# Mutating a minibinder against a DUF86 domain protein

The target was a DUF86 domain-containing protein from Sphingobacteriaceae, possibly a single domain of the full protein. The binder was a 72-residue minibinder.

Target sequence: MRNDTLNDKTRLLHILEAISEIESYIITVDHSTFLDSSLVRNATLMQIQVIGEAVSHLSESLKSQSPEAEWRQIRSTRNIIAHQYFGIDFEIVWDIASVKLPIFKNQVQHILATSFNEPF

Starting binder sequence: SPLRLEDFASEQEAVDYVMRRLRERLGSIEDEELVRRLIRAAYRAYRYQGQPGVSIEELVREWAAEIAAARQ

Folding the sequences together gives this model.
């Protein structure tokens, strides 16, 4: 029995949880404090990778139905780990957390509301 | 000899150890739920991303200082 729809819904909810975690980490820090905090920046990095992994497992059917969402950009965040040999660019991590993820959160909430009958 | 991230049998043991050491250094931890989640996520980043041999006490010292500074 296929349950791609159930798996997609669960993954979208997990994505929102990870975004909420990042929001809680950075709500009280500015850019320069973030770059200097090994605790906050590494915790944020880990949650970004959780999000990217979840996006990679979403069905192609869901992604094709919601082409406005930034699936490719968010999925590529997994490459941050792959570049550890050259050092992680925490400027990019900050941009993802503070700019891209708030936009992506709204896109995911909209998909949940329109395709899965979840309230905002 | 210094205890390293890789010396823990589990993530839970590592996180519990760090939380205990932070309480000892700071006296108390404001919003312990948040700090524990921060520690778990950061631990995974160090463990999976290439520094499992880092001294846990060095991380504790550094993270305690960061938490104390954030309270000002």
């Amino acid at each position: 029995m296929r349950n791609d729809t159930l798996n997609d819904k669960t993954r979208l909810l997990h994505i929102l949880e990870a975004i909420s975690e990042i929001e809680s980490y950075i709500i009280t820090v500015d850019h320069s404090t973030f770059l200097d905090s090994s605790l906050v920046r590494n915790a944020t990095l880990m949650q970004i990778q959780v999000i990217g992994e979840a996006v990679s497992h979403l069905s192609e059917s869901l992604k094709s139905q919601s082409p406005e969402a930034e699936w490719r950009q968010i999925r590529s965040t997994r490459n941050i780990i792959a570049h550890q040999y050259f050092g992680i660019d925490f400027e990019i991590v900050w941009d993802i957390a503070s700019v891209k993820l708030p936009i992506f959160k709204n896109q995911v909430q909209h998909i949940l509301a329109t395709s899965f009958n979840e309230p905002f | 000899s210094p205890l390293r991230l890789e010396d823990f049998a589990s993530e839970q043991e590592a996180v519990d150890y760090v939380m205990r050491r932070l309480r000892e250094r700071l006296g108390s931890i404001e919003d312990e739920e948040l700090v524990r989640r921060l520690i778990r996520a950061a631990y995974r980043a160090y463990r999976y991303q290439g520094q499992p041999g880092v001294s846990i006490e060095e991380l504790v010292r550094e993270w305690a200082a960061e938490i104390a500074a954030a309270r000002q």

The site was mostly helical, combining hydrophobic target residues (Tyr25, Leu39, Val40, Ala43 and Met46) with polar ones (Glu21, Ser24, Ser37, Ser38 and Asn42). The binder met it with helices 2 and 3.

Every complex described here was modeled, so both the contacts and the binding outcomes are predictions, not measurements. Each mutant was made from, and compared with, the parent sequence, meaning the best design up to that point.

## 1. Glu66Ile

Glu66Ile ranked far lower than the parent sequence. On binder helix 3, Glu66 had packed against target Ser37 and hydrogen-bonded to Ser37, Ser38 and the backbone of Ser38 and Leu39. An isoleucine side chain cannot form hydrogen bonds, which probably explains the drop. The mutant could not be placed reliably on the target, so its own contacts were unknown.

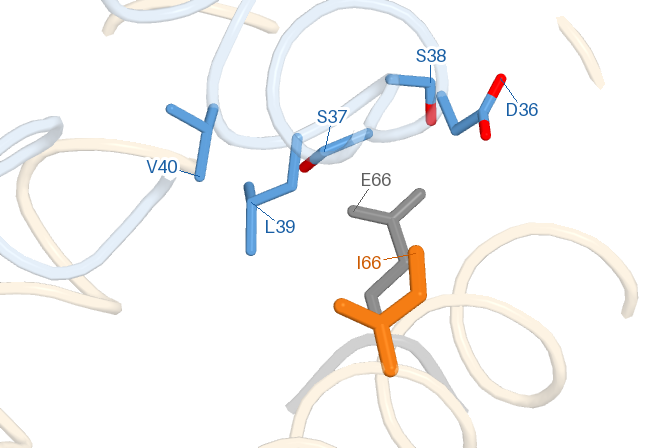
Glu66Ile overlaid on the parent pose, with the old side chain in gray, the new one in orange, and target Asp36 through Val40 in blue. Here and below, any dashes link polar atoms that lie close in one sampled model; some don't hold up in repeat predictions, and the text doesn't count them.

## 2. Leu38Tyr + Ala45Arg

The double mutant Leu38Tyr + Ala45Arg ranked far lower. On binder helix 2, Leu38 had nestled against target Tyr25, Leu39 and Val40, while Ala45 lay against target Asn42. Both replacements are bulkier and may have crowded the interface, but no dependable complex emerged, and their effects could not be separated.

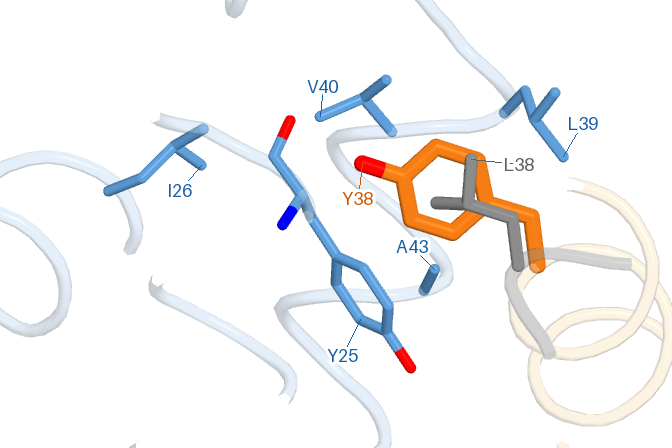
Leu38Tyr superimposed on the parent pose, near target Tyr25, Leu39, Val40 and Ala43.

## 3. Glu62His

With Glu62His, the design ranked far below the parent sequence. Binder Glu62, a turn from Glu66 on helix 3, had hydrogen-bonded to target Ser38. Histidine can also form hydrogen bonds, but its usually neutral ring may not reproduce the geometry of a flexible carboxylate. The mutant's position was too uncertain to check this.

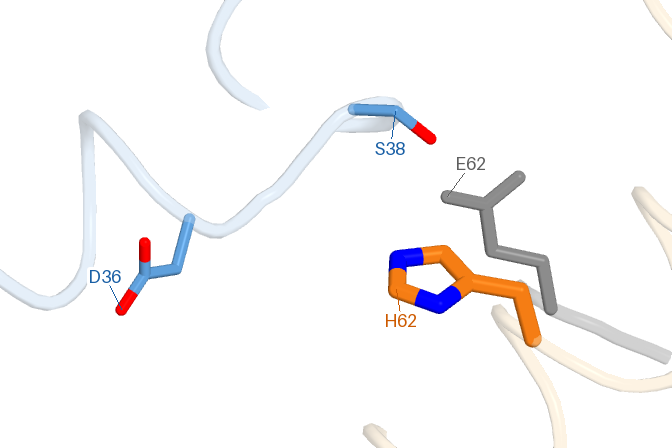
Glu62His overlaid on the parent pose, beside target Asp36 and Ser38.

## 4. Arg37Asn + Gln49Lys

Arg37Asn + Gln49Lys fell far down the ranking. On binder helix 2, Arg37 had formed a salt bridge with target Glu21, which the short, neutral asparagine cannot make. Binder Gln49 had touched target Ile81 and made hydrogen bonds with the target's own Gln49 and, through backbone, Gln84. Disturbing either set of contacts could explain why the mutant found no clear placement.

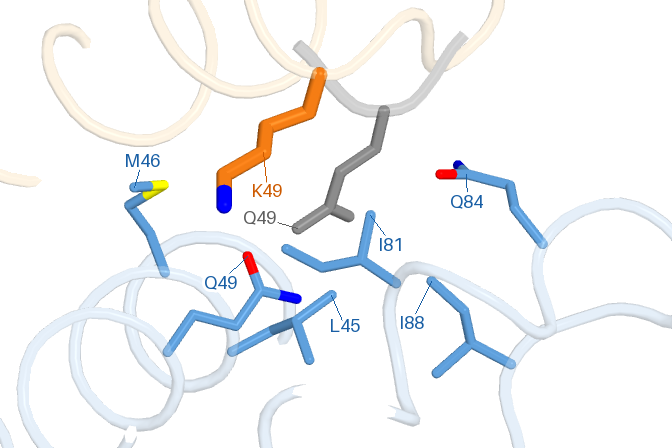
Gln49Lys laid onto the parent pose, among target Met46, Gln49, Ile81 and Gln84.

## 5. Arg37Pro

Arg37Pro ranked much lower, leaving the binding mode unresolved. Like asparagine, proline removes the charge that had paired with target Glu21. It also lacks the backbone amide hydrogen that a helix relies on, so distortion of helix 2 may have contributed.

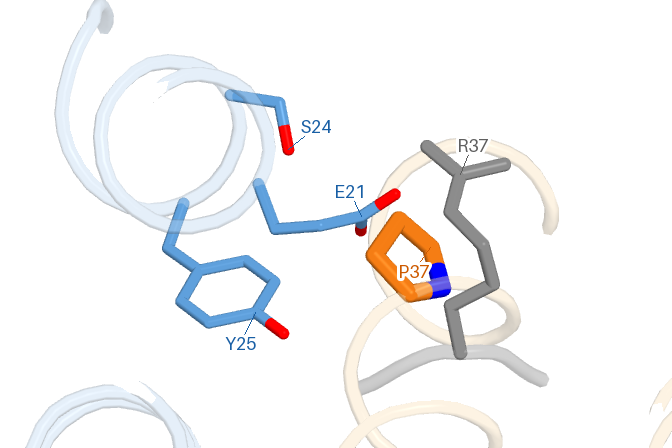
Arg37Pro with target Glu21, Ser24 and Tyr25.

## 6. Leu38Ala

The Leu38Ala mutant ranked far lower. Its contacts could not be determined, but alanine's methyl group probably could not fill the space that leucine had occupied against target Tyr25, Leu39 and Val40. Shrinking a side chain this way generally buries less hydrophobic surface.

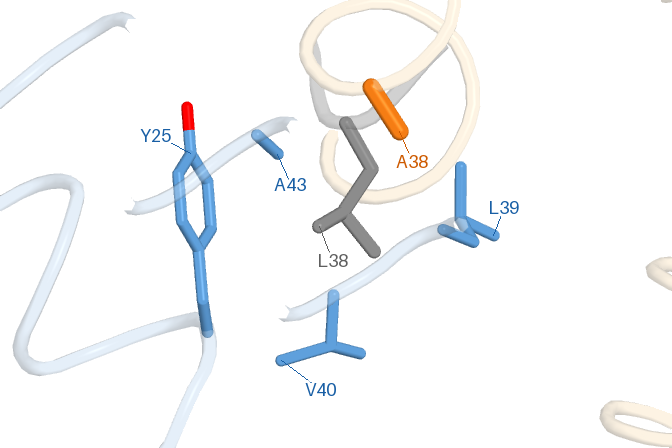
Leu38Ala overlaid on the parent pose, facing target Tyr25, Leu39, Val40 and Ala43.

## 7. Ala45Gly

Ala45Gly produced a far lower rank and no trustworthy complex. Glycine removes the methyl group that had rested on target Asn42, and its flexibility makes a helix more costly to form. Either effect could have mattered.

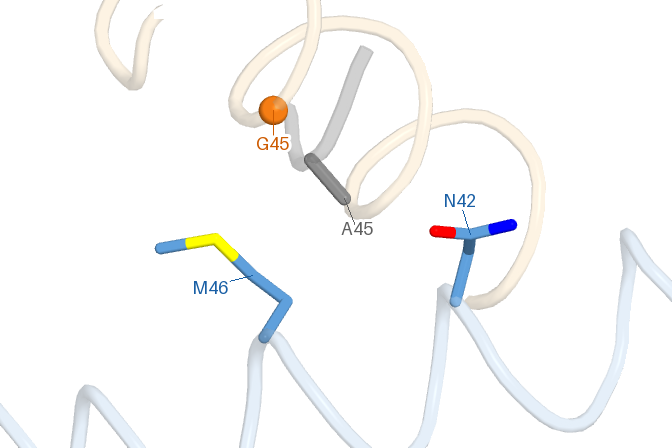
Ala45Gly laid onto the parent pose, near target Asn42 and Met46.

## 8. Leu38Ile

Leu38Ile ranked far below the parent sequence and could not be docked with confidence. Isoleucine matches leucine in size but branches closer to the backbone and favors helices less. Taken with the alanine result, this suggested that fitting against target Tyr25, Leu39 and Val40 depended on shape as well as hydrophobicity.

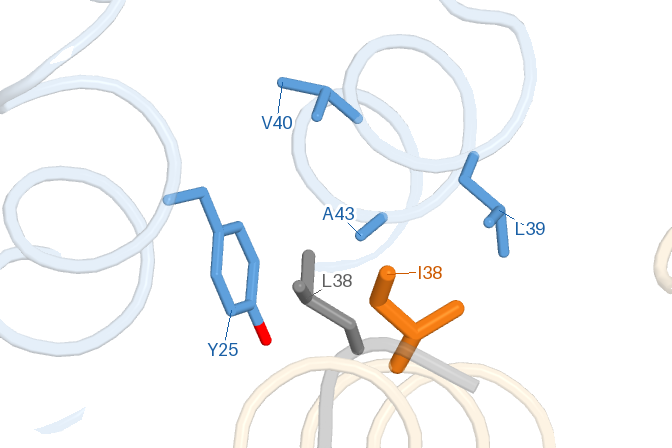
Leu38Ile beside target Tyr25, Leu39, Val40 and Ala43.

## 9. Leu38Tyr + Gln49Arg

Together, Leu38Tyr + Gln49Arg ranked far lower, with no reliable arrangement of the two chains. Both mutants carrying Tyr38 had now dropped, consistent with a ring too large for leucine's place. Tyrosine was never tested alone, however, and arginine may have disrupted the contacts with target Gln49, Ile81 and Gln84.

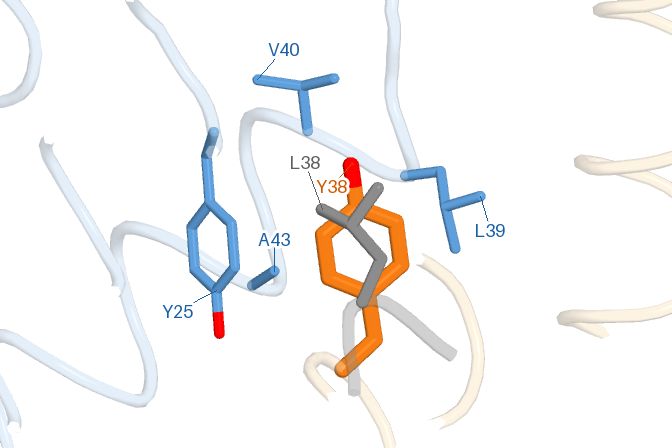
Leu38Tyr with target Tyr25, Leu39, Val40 and Ala43.

## 10. Glu66Lys

The charge reversal Glu66Lys ranked far lower, and its interface was undefined. Lysine's amino group donates hydrogen bonds, whereas glutamate accepts them. As with isoleucine, the likely problem was the loss of an acceptor for the hydroxyl and backbone groups around target Ser37, Ser38 and Leu39.

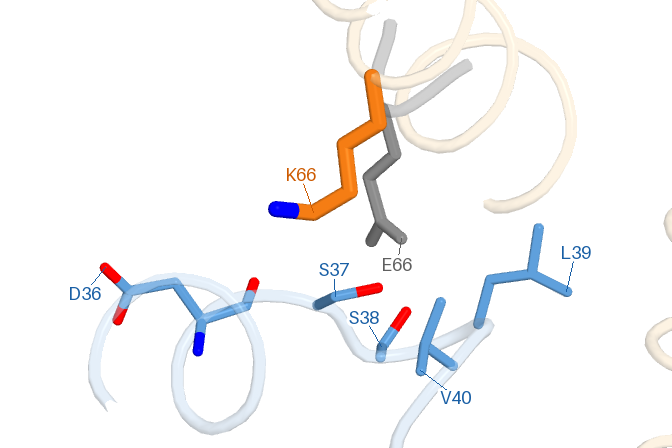
Glu66Lys superimposed on the parent pose, alongside target Asp36 through Val40.

## 11. Gln49Arg + Glu62Leu

Gln49Arg + Glu62Leu ranked much lower and gave no credible placement. Leucine cannot keep the hydrogen bond from binder Glu62 to target Ser38, while arginine adds length and charge where binder Gln49 had met target Ile81. The Glu62His result made position 62 a plausible cause, without clearing position 49.

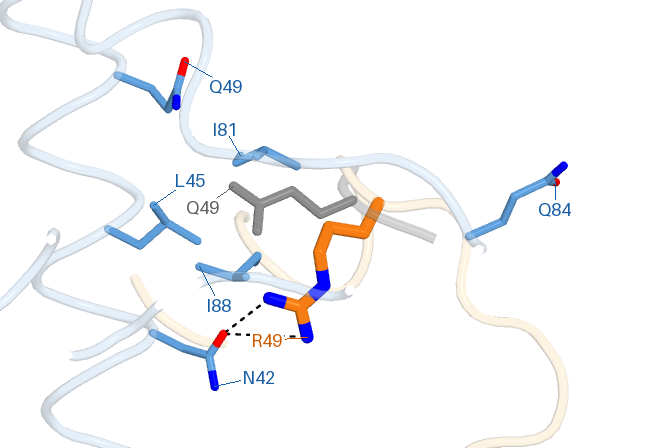
Gln49Arg near target Asn42, Gln49, Ile81 and Gln84.

## 12. Ile67Leu

Ile67Leu sent the design far lower in rank. On binder helix 3, Ile67 had packed against target Leu39, as had binder Leu38, Ile39 and Trp63. Moving a methyl branch may have spoiled this cluster, although the model was too uncertain to show why so small a change cost so much.

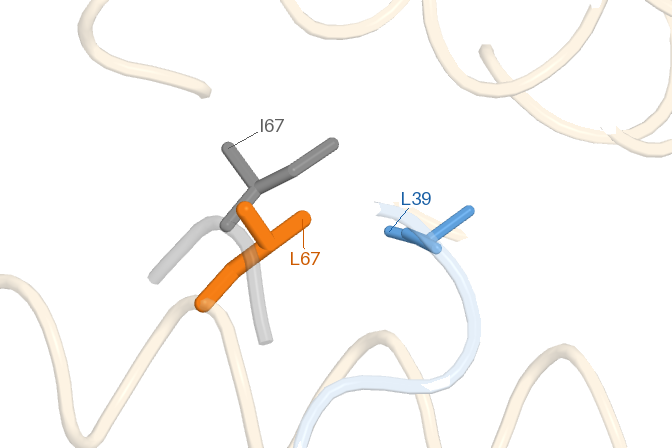
Ile67Leu next to target Leu39.

## 13. Leu34Val

The Leu34Val mutant ranked far lower. Leu34, on binder helix 2, had leaned against target Ser24 and Tyr25. Valine's shorter reach or weaker helix preference could be responsible, but there were no dependable new contacts to inspect. The starting design remained the parent sequence.

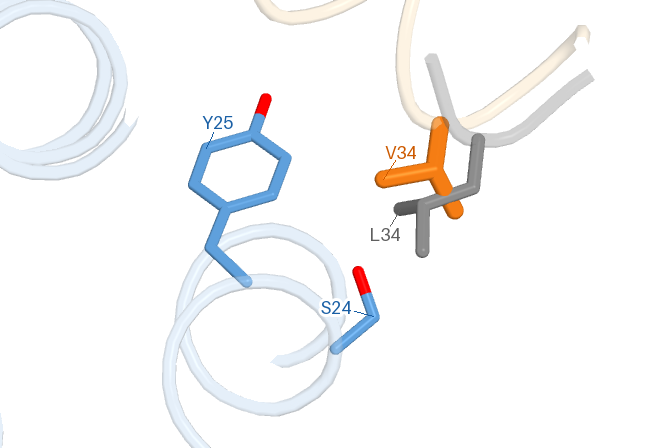
Leu34Val overlaid on the parent pose, beside target Ser24 and Tyr25.

## 14. Arg44Leu

Arg44Leu ranked far higher and became the parent sequence. On binder helix 2, both the old arginine and the new leucine packed against target Met46, so a change of partner did not explain the gain. Leucine probably suited methionine's nonpolar side chain better, covering it without drawing a charged group away from water.

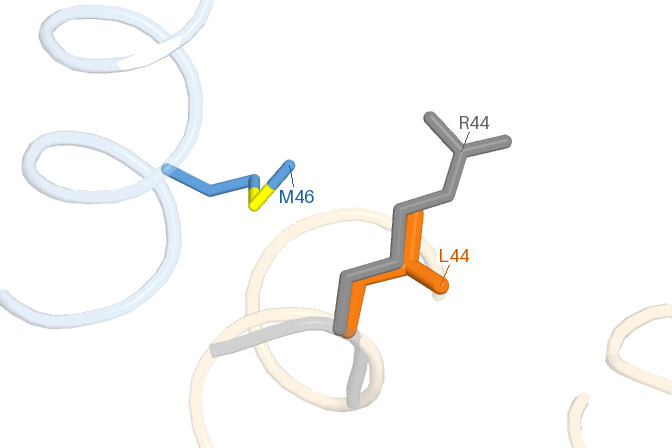
Arg44Leu with target Met46.

## 15. Tyr43Leu + Gly50Thr

Tyr43Leu + Gly50Thr ranked higher than the Arg44Leu parent sequence, and both mutations were carried forward. Binder position 43, on helix 2, made no consistent target contact as either residue. Loop position 50 only grazed target Gln84 before and after, and binder Ala42 lost a contact with target Leu39. These contacts did not explain the improvement, and neither mutation could be credited alone.

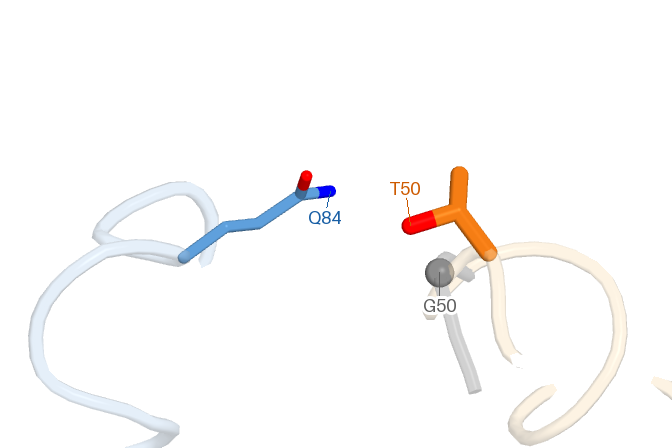
Gly50Thr near target Gln84.

## 16. Ser55Asp

Ser55Asp left the rank essentially unchanged and was not kept. Neither serine nor aspartate at this binder loop position held a contact with the target, which fits the neutral result.

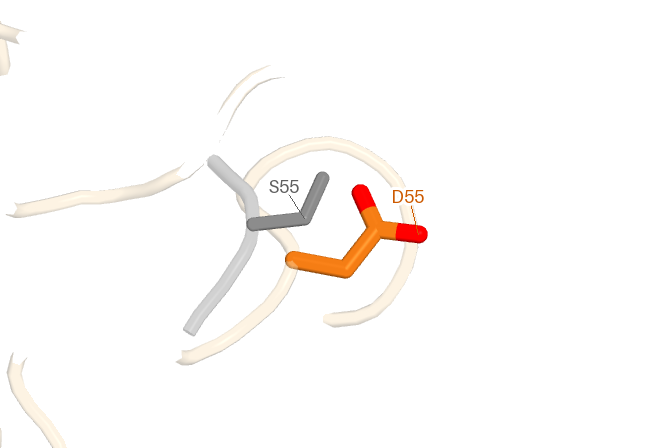
Ser55Asp, with no target residue close enough to be drawn.

## The resulting design

The best design was Tyr43Leu + Arg44Leu + Gly50Thr. It ranked far higher than the starting design, and its interface was predicted with confidence.

Final binder sequence: SPLRLEDFASEQEAVDYVMRRLRERLGSIEDEELVRRLIRAALLAYRYQTQPGVSIEELVREWAAEIAAARQ

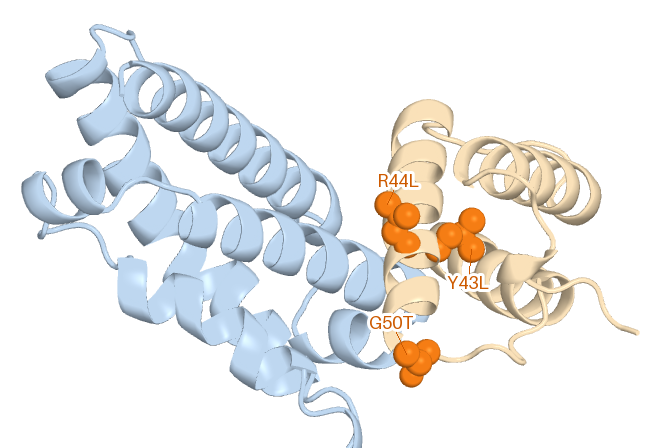
The final complex, with the target in pale blue, the binder in pale orange, and the side chains changed from the start as orange spheres.

## What this target wants from a binder

The predictions favored a closely fitted hydrophobic face on binder helix 2: Leu34 against target Ser24, Leu38 against target Tyr25, Leu39 and Val40, and leucine in place of arginine at position 44 against target Met46. Small binder residues, Ala41, Ala42 and Ala45, lay along target Asn42 and Ala43, with binder Tyr46 also touching Asn42. Binder Ile39, Trp63 and Ile67 completed the packing around target Leu39.

They also favored keeping Glu62 and Glu66 as hydrogen-bond acceptors around target Ser38, to which Trp63 bonded too. Arg37 retained its salt bridge to target Glu21, although no mutant cleanly isolated that charge. Binder Gln49 was less certain, as it was never mutated alone and was not among the final contacts.

The predictions argued against replacing either glutamate, shrinking or rebranching the side chains at positions 34, 38 and 67, and putting proline or glycine on the contact face of helix 2. Even conservative swaps at these packed positions sharply reduced predicted binding.